User: One leucine on my target, a ribosomal protein eL8/eL30/eS12/Gadd45 domain-containing protein from Aquificota, is surrounded by side chains from both halves of my antibody Fv. How is the interface built around it?

Target: MGCLENKKLRKLGVSKENVKENLKKQIVNFLQLGWRSRQIKIGFDDSIKEIRKGKKGFLIVAEDIAERTKRNILREHKGEYFQIFKKAEIGHFLGRGEVGIIFVPETKFGLKLKNLLKQYLQLDTRR

Starting Fv: VH: QVQLVQSGAEVKKPGASVKVSCKASGYTFILFPIHWVRQAPGQGLEWMGYIWALFNIAKYNEKFRGKATMTSDTSASTAYMELSSLRSDDTAVYYCARTSDSSYDFLYWGQGTTVTVSS VL: DIVMTQSPSTLSASVGDRVTITCKASQDIGDDLAWYQQKPGKAPKLLISDATSLESGVPSRFSGSGSGTEFTLTISSLQPDDFATYFCQQVKELPFTFGQGTKLEIK

This is the structural model for those sequences.
């Protein structure tokens, strides 16, 4: 987890809030690239197809997703999932209408994205 | 695993500039600063500063502010250090380095780039 | 800036000797100290982090001690491979300063 511990950030002369903002920006950039290069799947239907094929990966689930929709996808997906964006935010940065679910396959790209997500979410919690 | 590979040796005249590269692999480039350390011939080590691609912001040892410019290219996983207005006392080996995961000790080093400034 | 002062500047010793290198900080740095070994033409190699923690793959004959302002690197039984220059570095605050180095000569 590297240089993102709070005491290490102080030694580097940077604030936790600035690190969070820049990590979130990088996650958005990765999702935009992943969408353009067809390395992610968006939406419930396309995501559940990948899960039912047995593909390894993780989900990004909108923070404001309907509870029924979340329950239904998580019935099928037993792996990791992350909540970081509202569905309108996802739609906006992907140039689409609202997006509630993203499936990210466990490729080199997906593992890099997962690491960024974990780093960001660790900064949201007290250590 | 983690590797830092630097550009080759440079010979320059006083007044010129030089740009040293440090290509990183084996980890997520933006999550760790790349530090630069200089070693003049027969001398010790001096920390020059770092570039952190997450911010695209550099922090400098004040001794080198104005002499060194540190940048990065995230798409190439490469850090750069440019030295301007070279003088003979800028002759040194320049290293890039990255900390370990758990501390601020420099665990990973580039092989070094020799910059020679001769009149 | 925190000044790191190493002693001695040069040390001559024989294979099998116990060797101690001292590093002194101009202010309290807690345990935020690293030790490096450097051989001619090579990058420094991290030996010890956090004043006392031996890095993976470093022989157990190397040990670090101290905290605050005084630190030591000890090699309990010198081997031919230990011929090198040794540096301490404080990592308490920017700029991360190094000691001037100790050249260890083995006869």
């Amino acid at each position: 987890m590297g240089c993102l511990e709070n005491k290490k950030l102080r030694k580097l002369g940077v604030s936790k809030e600035n690190v969070k903002e820049n990590l979130k920006k990088q996650i958005v950039n990765f999702l935009q690239l992943g969408w353009r290069s067809r390395q992610i799947k968006i939406g419930f239907d396309d995501s559940i197809k990948e899960i039912r094929k047995g593909k390894k990966g993780f989900l990004i689930v909108a923070e404001d997703i309907a509870e029924r929709t979340k329950r239904n996808i998580l019935r099928e997906h037993k792996g990791e999932y992350f909540q970081i964006f509202k569905k309108a935010e996802i739609g906006h940065f992907l140039g689409r209408g609202e997006v509630g679910i993203i499936f990210v396959p466990e490729t080199k790209f997906g593992l890099k994205l997962k690491n960024l997500l974990k780093q960001y979410l660790q900064l949201d919690t007290r250590r | 695993q983690v590797q830092l590979v630097q550009s080759g040796a440079e010979v320059k005249k006083p007044g010129a500039s030089v740009k040293v590269s440090c290509k990183a692999s084996g980890y997520t480039f933006i999550l760790f600063p790349i530090h630069w350390v200089r070693q003049a011939p027969g001398q010790g080590l001096e920390w020059m500063g770092y570039i952190w691609a997450l911010f695209n912001i550099a922090k400098y040892n004040e001794k080198f502010r104005g002499k060194a410019t540190m940048t990065s290219d995230t798409s190439a996983s490469t850090a750069y250090m440019e030295l301007s207005s070279l003088r003979s006392d800028d002759t040194a080996v320049y290293y890039c380095a990255r900390t370990s995961d758990s501390s601020y000790d420099f665990l990973y080093w580039g092989q070094g780039t020799t910059v020679t400034v001769s009149s | 800036d925190i000044v790191m002062t190493q002693s001695p500047s040069t040390l001559s010793a024989s294979v099998g000797d116990r060797v101690t290198i001292t590093c002194k900080a101009s202010q309290d740095i807690g345990d935020d100290l690293a030790w490096y070994q450097q051989k001619p033409g090579k990058a420094p190699k991290l030996l010890i982090s956090d004043a006392t923690s031996l890095e993976s793959g470093v022989p157990s004959r190397f040990s670090g001690s101290g905290s605050g302002t005084e630190f030591t690197l000890t090699i309990s039984s010198l081997q031919p491979d230990d011929f090198a220059t040794y540096f301490c570095q404080q990592v308490k605050e920017l700029p991360f300063t190094f000691g001037q180095g100790t050249k260890l000569e083995i006869k």

Expert: That is target L12, with each chain numbered sequentially rather than by an antibody scheme. Heavy P33, Y50, W52 and Y104 enclose it, together with light L94. Next door, target K11 forms a salt bridge with light D32. Heavy CDR2 lies along target V14, N18, V19, N22 and L23, while heavy CDR1 reaches the helix carrying target N115, L116 and Q119. Every structure here, and every gain, loss or tie, is computed rather than measured.

User: Call the best design so far the parent, and compare each mutant with it. What does heavy F55H do?

Expert: Predicted binding is about the same. The CDR2 phenylalanine rests against target V14, N18, V19 and N22. Histidine keeps the first three and hydrogen-bonds to N22, while heavy W52 loses target C3. One ring seems to serve as well as the other, and the parent stays.

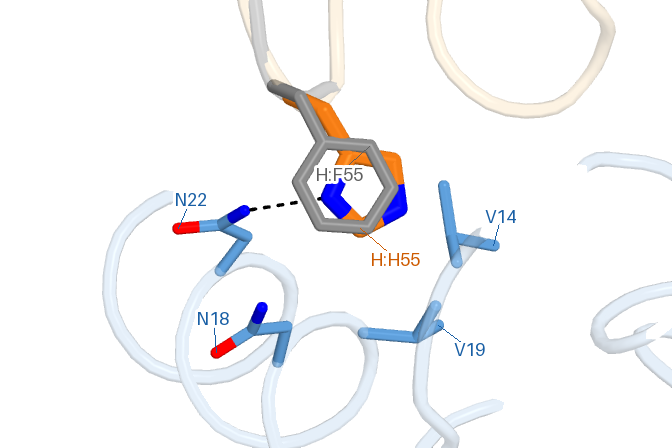
Heavy F55H, with the old side chain gray, the new one orange, and target V14, N18, V19 and N22 blue. The close-ups each come from a single predicted structure, whose polar contacts are dashed; the text goes by what most predictions agree on, which may be fewer bonds.

User: And heavy S102P?

Expert: It is predicted to weaken binding and is dropped. The CDR3 serine hydrogen-bonds to target K8 through its backbone, but the mutant cannot be placed reliably. Proline may restrict the loop's shape unfavorably.

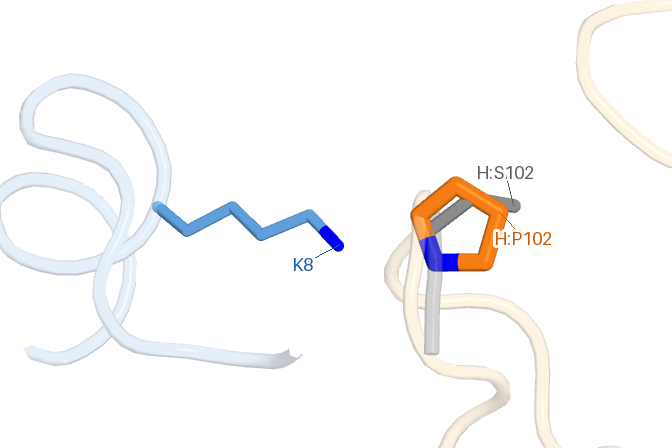
Heavy S102P near target K8, overlaid on the parent's pose.

User: What about heavy F55I?

Expert: This mutant is far superior by the score and becomes the parent. Isoleucine touches the same target residues as phenylalanine. Heavy W52 gains target V19 and loses C3, and the hydrogen bonds from heavy T28 to target N115 and heavy D101 to target G2 disappear. The contacts hardly explain so large a gain, though a compact aliphatic group may fit better against the target's valines.

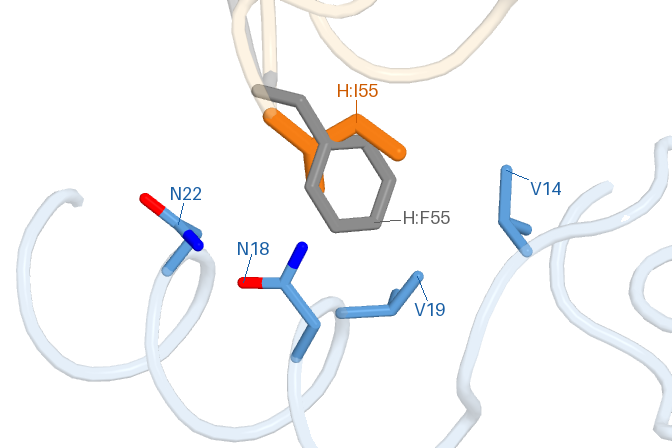
Heavy F55I beside target V14, N18, V19 and N22.

User: How does heavy I55Y+I57L fare?

Expert: It is predicted to weaken binding greatly, so both isoleucines stay. In the parent, heavy I55 covers the patch around target V19, and heavy I57 only grazes target N18. The mutant has no dependable pose. Tyrosine's bulk may be unwelcome, but either swap could be responsible.

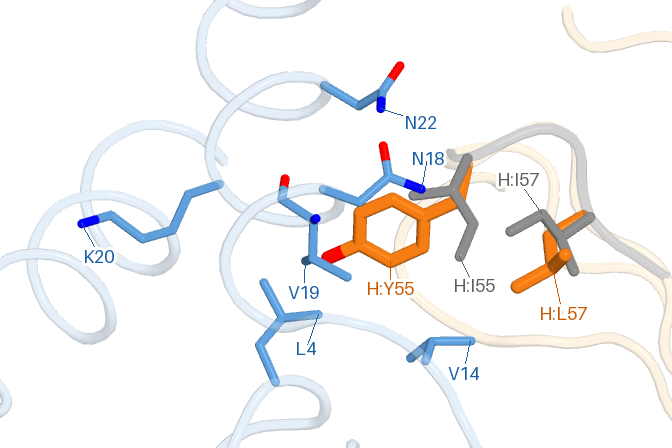
Heavy I55Y+I57L on the parent's pose, near target V14, N18, V19 and N22.

User: And heavy I55L+Y104L?

Expert: The pair is predicted to strengthen binding, and both swaps are carried forward. Heavy L55 keeps the isoleucine's partners. In CDR3, heavy Y104 lies against target K7, K8 and K11, whereas leucine meets K8, K11 and L12. Light F96 also reaches target L12, and heavy T28 regains target N115. Target K8 trades hydrogen bonds with heavy T99 and S100 for one with the heavy D101 backbone. Better enclosure of target L12 is a plausible cause, although neither swap is tested alone.

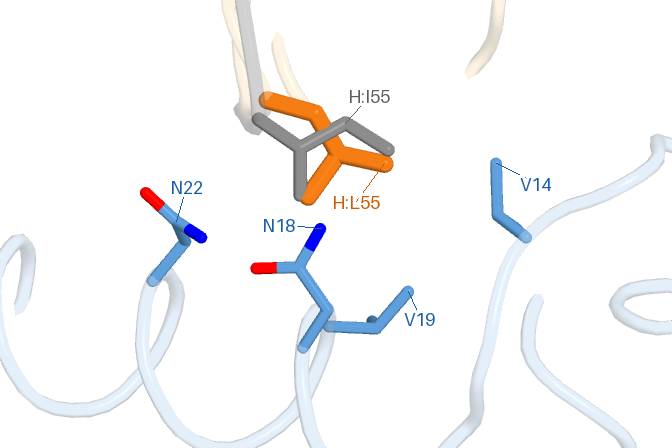
Heavy I55L among target V14, N18, V19 and N22.

User: What happens with heavy T28N + light D32W?

Expert: It is far inferior by the score and is set aside. The swaps alter the residues that hydrogen-bond to target N115 and form the salt bridge with target K11, and the new arrangement is uncertain. Tryptophan cannot supply aspartate's negative charge, which may matter, but the asparagine could contribute too.

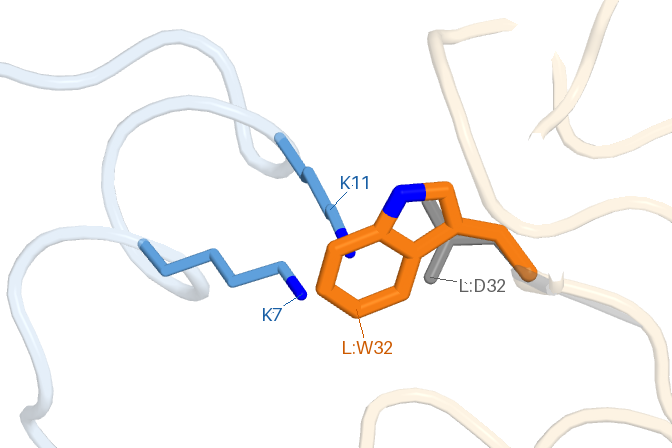
Light D32W near target K7 and K11, superimposed on the parent's pose.

User: What of heavy L31S+S103Q?

Expert: Predicted binding weakens sharply, and the parent stands. Heavy L31 leans on target Q119, while serine contacts target M1 instead. Heavy S103 has a backbone hydrogen bond to target K8, which glutamine merely brushes. New contacts form elsewhere, including heavy L54 with target Q119, but heavy T28, I30 and P33 lose target N115, Q26 and L12, respectively. This suggests a disturbed CDR1, without showing which swap disturbs it.

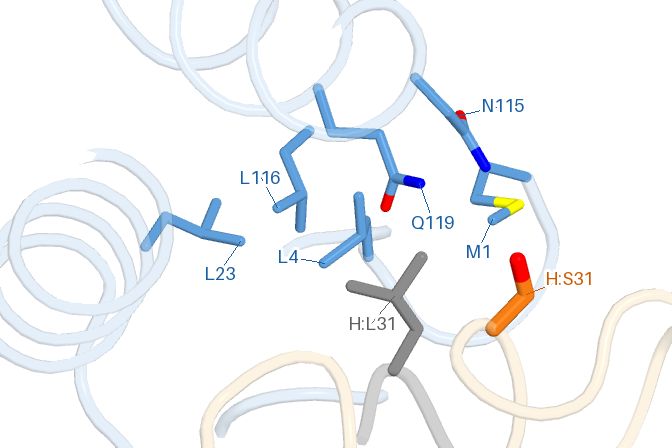
Heavy L31S with target M1, N115, L116 and Q119.

User: How about heavy I30H?

Expert: It is inferior by the score and is not kept. The CDR1 isoleucine nestles against target Q26 and L116. Histidine leaves both and hydrogen-bonds to target N115, while heavy T28 loses its own bond there and nearby contacts shuffle. The new polar contact apparently does not repay the lost packing.

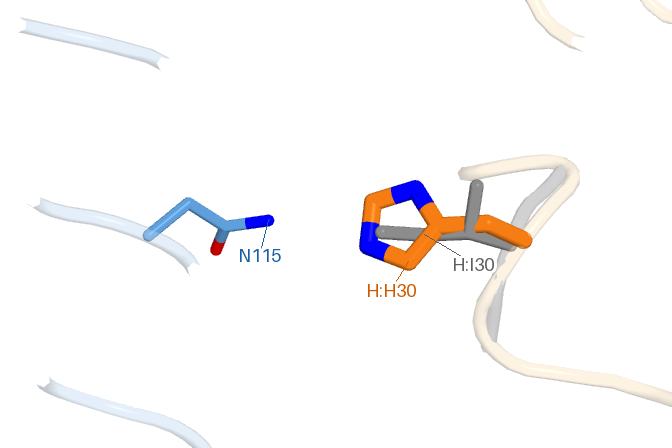
Heavy I30H beside target N115, with the parent laid onto the mutant's pose.

User: And a smaller residue there, heavy I30S?

Expert: This is also predicted to weaken binding, so isoleucine remains. Serine hydrogen-bonds to target Q26 but gives up the packing against Q26 and L116. With large and small polar replacements both falling short, the position seems to prefer a hydrophobic side chain.

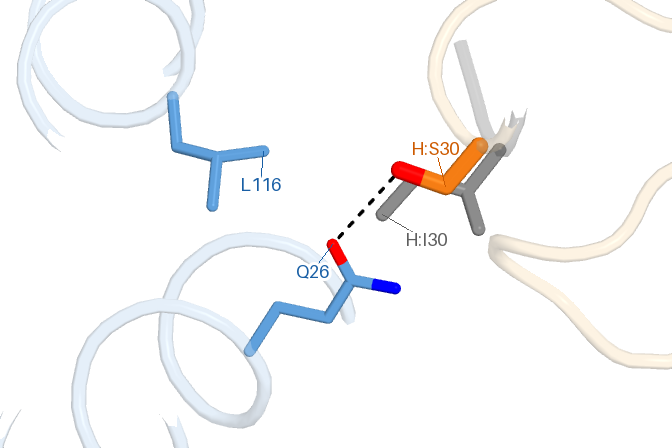
Heavy I30S with target Q26 and L116.

User: What does heavy L104M + light K92W do?

Expert: It is about level by the score, leaving the parent in place. Methionine, also hydrophobic, covers target K8, K11 and L12 as leucine does. Light position 92 only skims target K11 with either side chain. Heavy S100 gains a backbone hydrogen bond to target K8, while light F96 loses target L12.

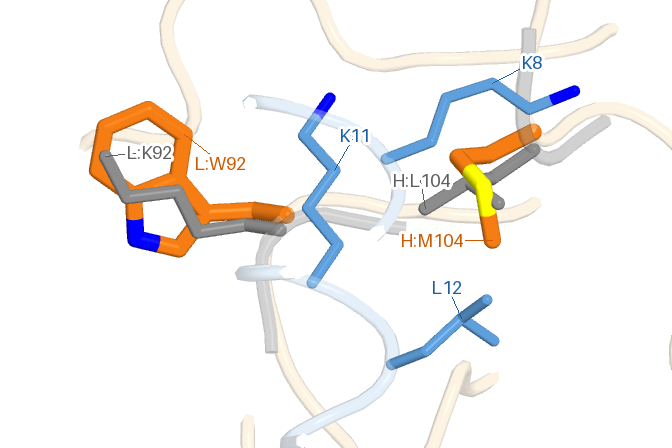
Heavy L104M + light K92W around target K8, K11 and L12.

User: And heavy Y50P+I57T?

Expert: This mutant is far inferior by the score and is discarded. Heavy Y50 presses on target L12 and hydrogen-bonds to its backbone, whereas heavy I57 scarcely reaches target V14. No trustworthy pose emerges for the mutant. Losing the tyrosine's aromatic ring and hydroxyl is the likelier cause, though the pair cannot establish that.

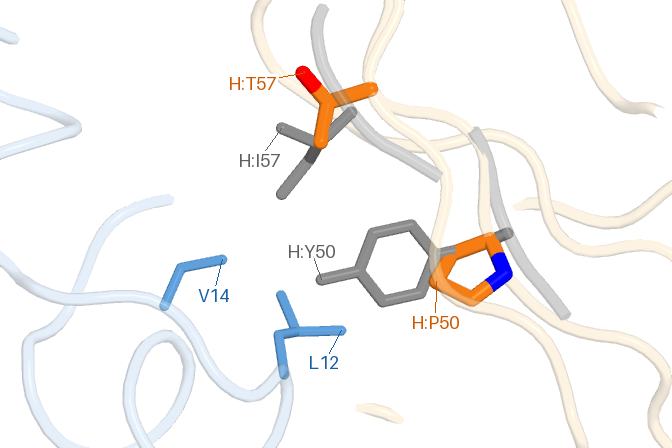
Heavy Y50P+I57T placed on the parent's pose, by target L12 and V14.

User: What about heavy S102Y?

Expert: Predicted binding hardly moves, and serine stays. In this parent, serine makes only glancing contact with target K8, as does tyrosine in the mutant. Tolerance of so large a side chain fits the idea that proline's trouble here lies in the backbone.

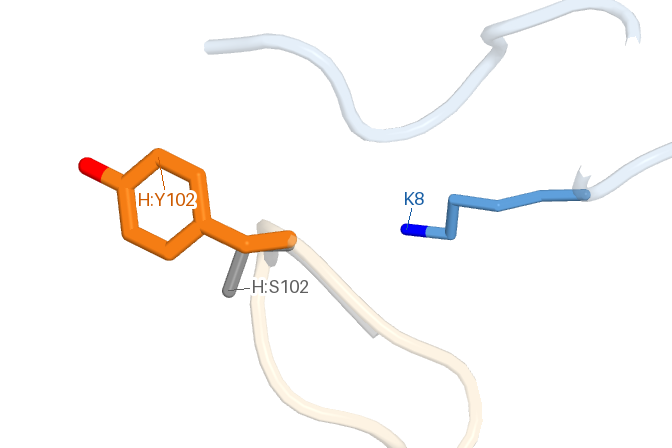
Heavy S102Y next to target K8.

User: How does heavy T28F compare?

Expert: It is predicted to strengthen binding and becomes the parent. Threonine's hydrogen bond to target N115 gives way to a ring lying against target F30, K112 and L116. Heavy S102 gains a backbone bond to target K8, and heavy P33 loses target L12. The benefit probably comes from covering a nonpolar patch, to which the lysine's hydrocarbon stem can contribute.

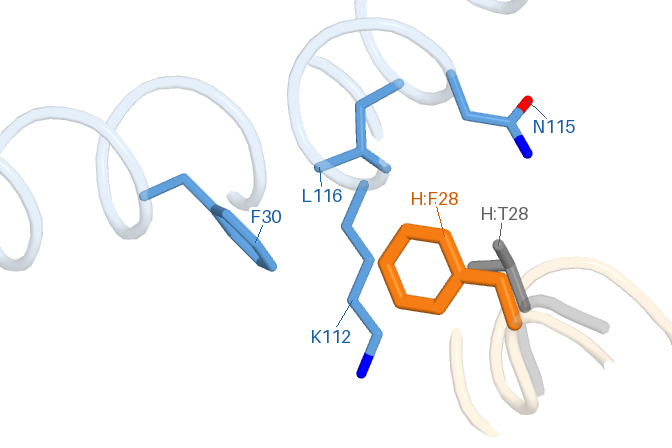
Heavy T28F with target F30, K112, N115 and L116.

User: What does heavy I30S do in this parent?

Expert: It is again inferior by the score and is dropped. Isoleucine now rests only on target Q26, which serine hardly reaches. Heavy W52 picks up target V14, seemingly too little to compensate.

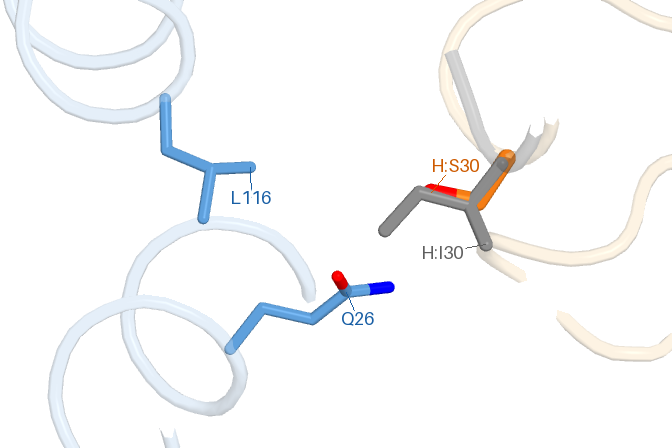
Heavy I30S near target Q26 and L116.

User: And heavy L55T+D101Q?

Expert: It roughly ties by the score, so the parent is retained. Heavy L55 touches target V14, V19 and N22, while threonine keeps only V19. Heavy position 101 exchanges a backbone hydrogen bond with target C3 for one with target K8. Heavy W52 loses target L12 but joins heavy I57 on target V14, perhaps covering for the smaller threonine.

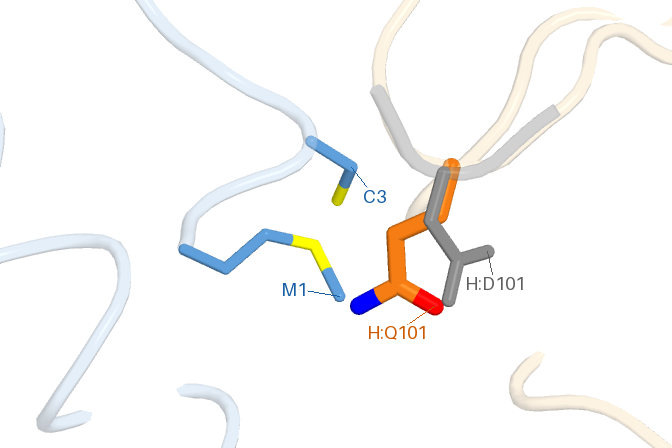
Heavy D101Q with target M1 and C3.

User: Which design ranks highest overall?

Expert: The one carrying heavy T28F+F55L+Y104L, with the light chain unchanged. It is far superior to the start by the score, and its interface is modelled with confidence.

Its sequence: VH: QVQLVQSGAEVKKPGASVKVSCKASGYFFILFPIHWVRQAPGQGLEWMGYIWALLNIAKYNEKFRGKATMTSDTSASTAYMELSSLRSDDTAVYYCARTSDSSLDFLYWGQGTTVTVSS VL: DIVMTQSPSTLSASVGDRVTITCKASQDIGDDLAWYQQKPGKAPKLLISDATSLESGVPSRFSGSGSGTEFTLTISSLQPDDFATYFCQQVKELPFTFGQGTKLEIK

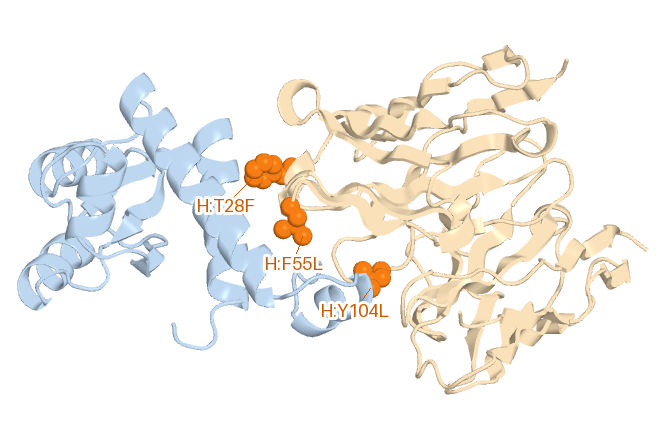
The whole final complex, with the target pale blue, the binder pale orange, and heavy F28, L55 and L104 as orange spheres.

User: What does this target want from a binder?

Expert: The predictions favor a hydrophobic enclosure for target L12, built from heavy Y50, W52 and L104 with light L94 and F96. Methionine also appears acceptable at heavy 104. They favor isoleucine or leucine at heavy 55 against target V14 and V19, phenylalanine at heavy 28 against target F30 and L116, and isoleucine at heavy 30 beside target Q26. Around these, the best design keeps light D32 paired with target K11 and hydrogen bonds to the target backbone at C3, L12 and G13.

They disfavor polar residues at heavy 30, proline at heavy 102 and rings at heavy 55. Replacing heavy L31, heavy Y50 or light D32 also looks risky, although that evidence comes only from paired swaps.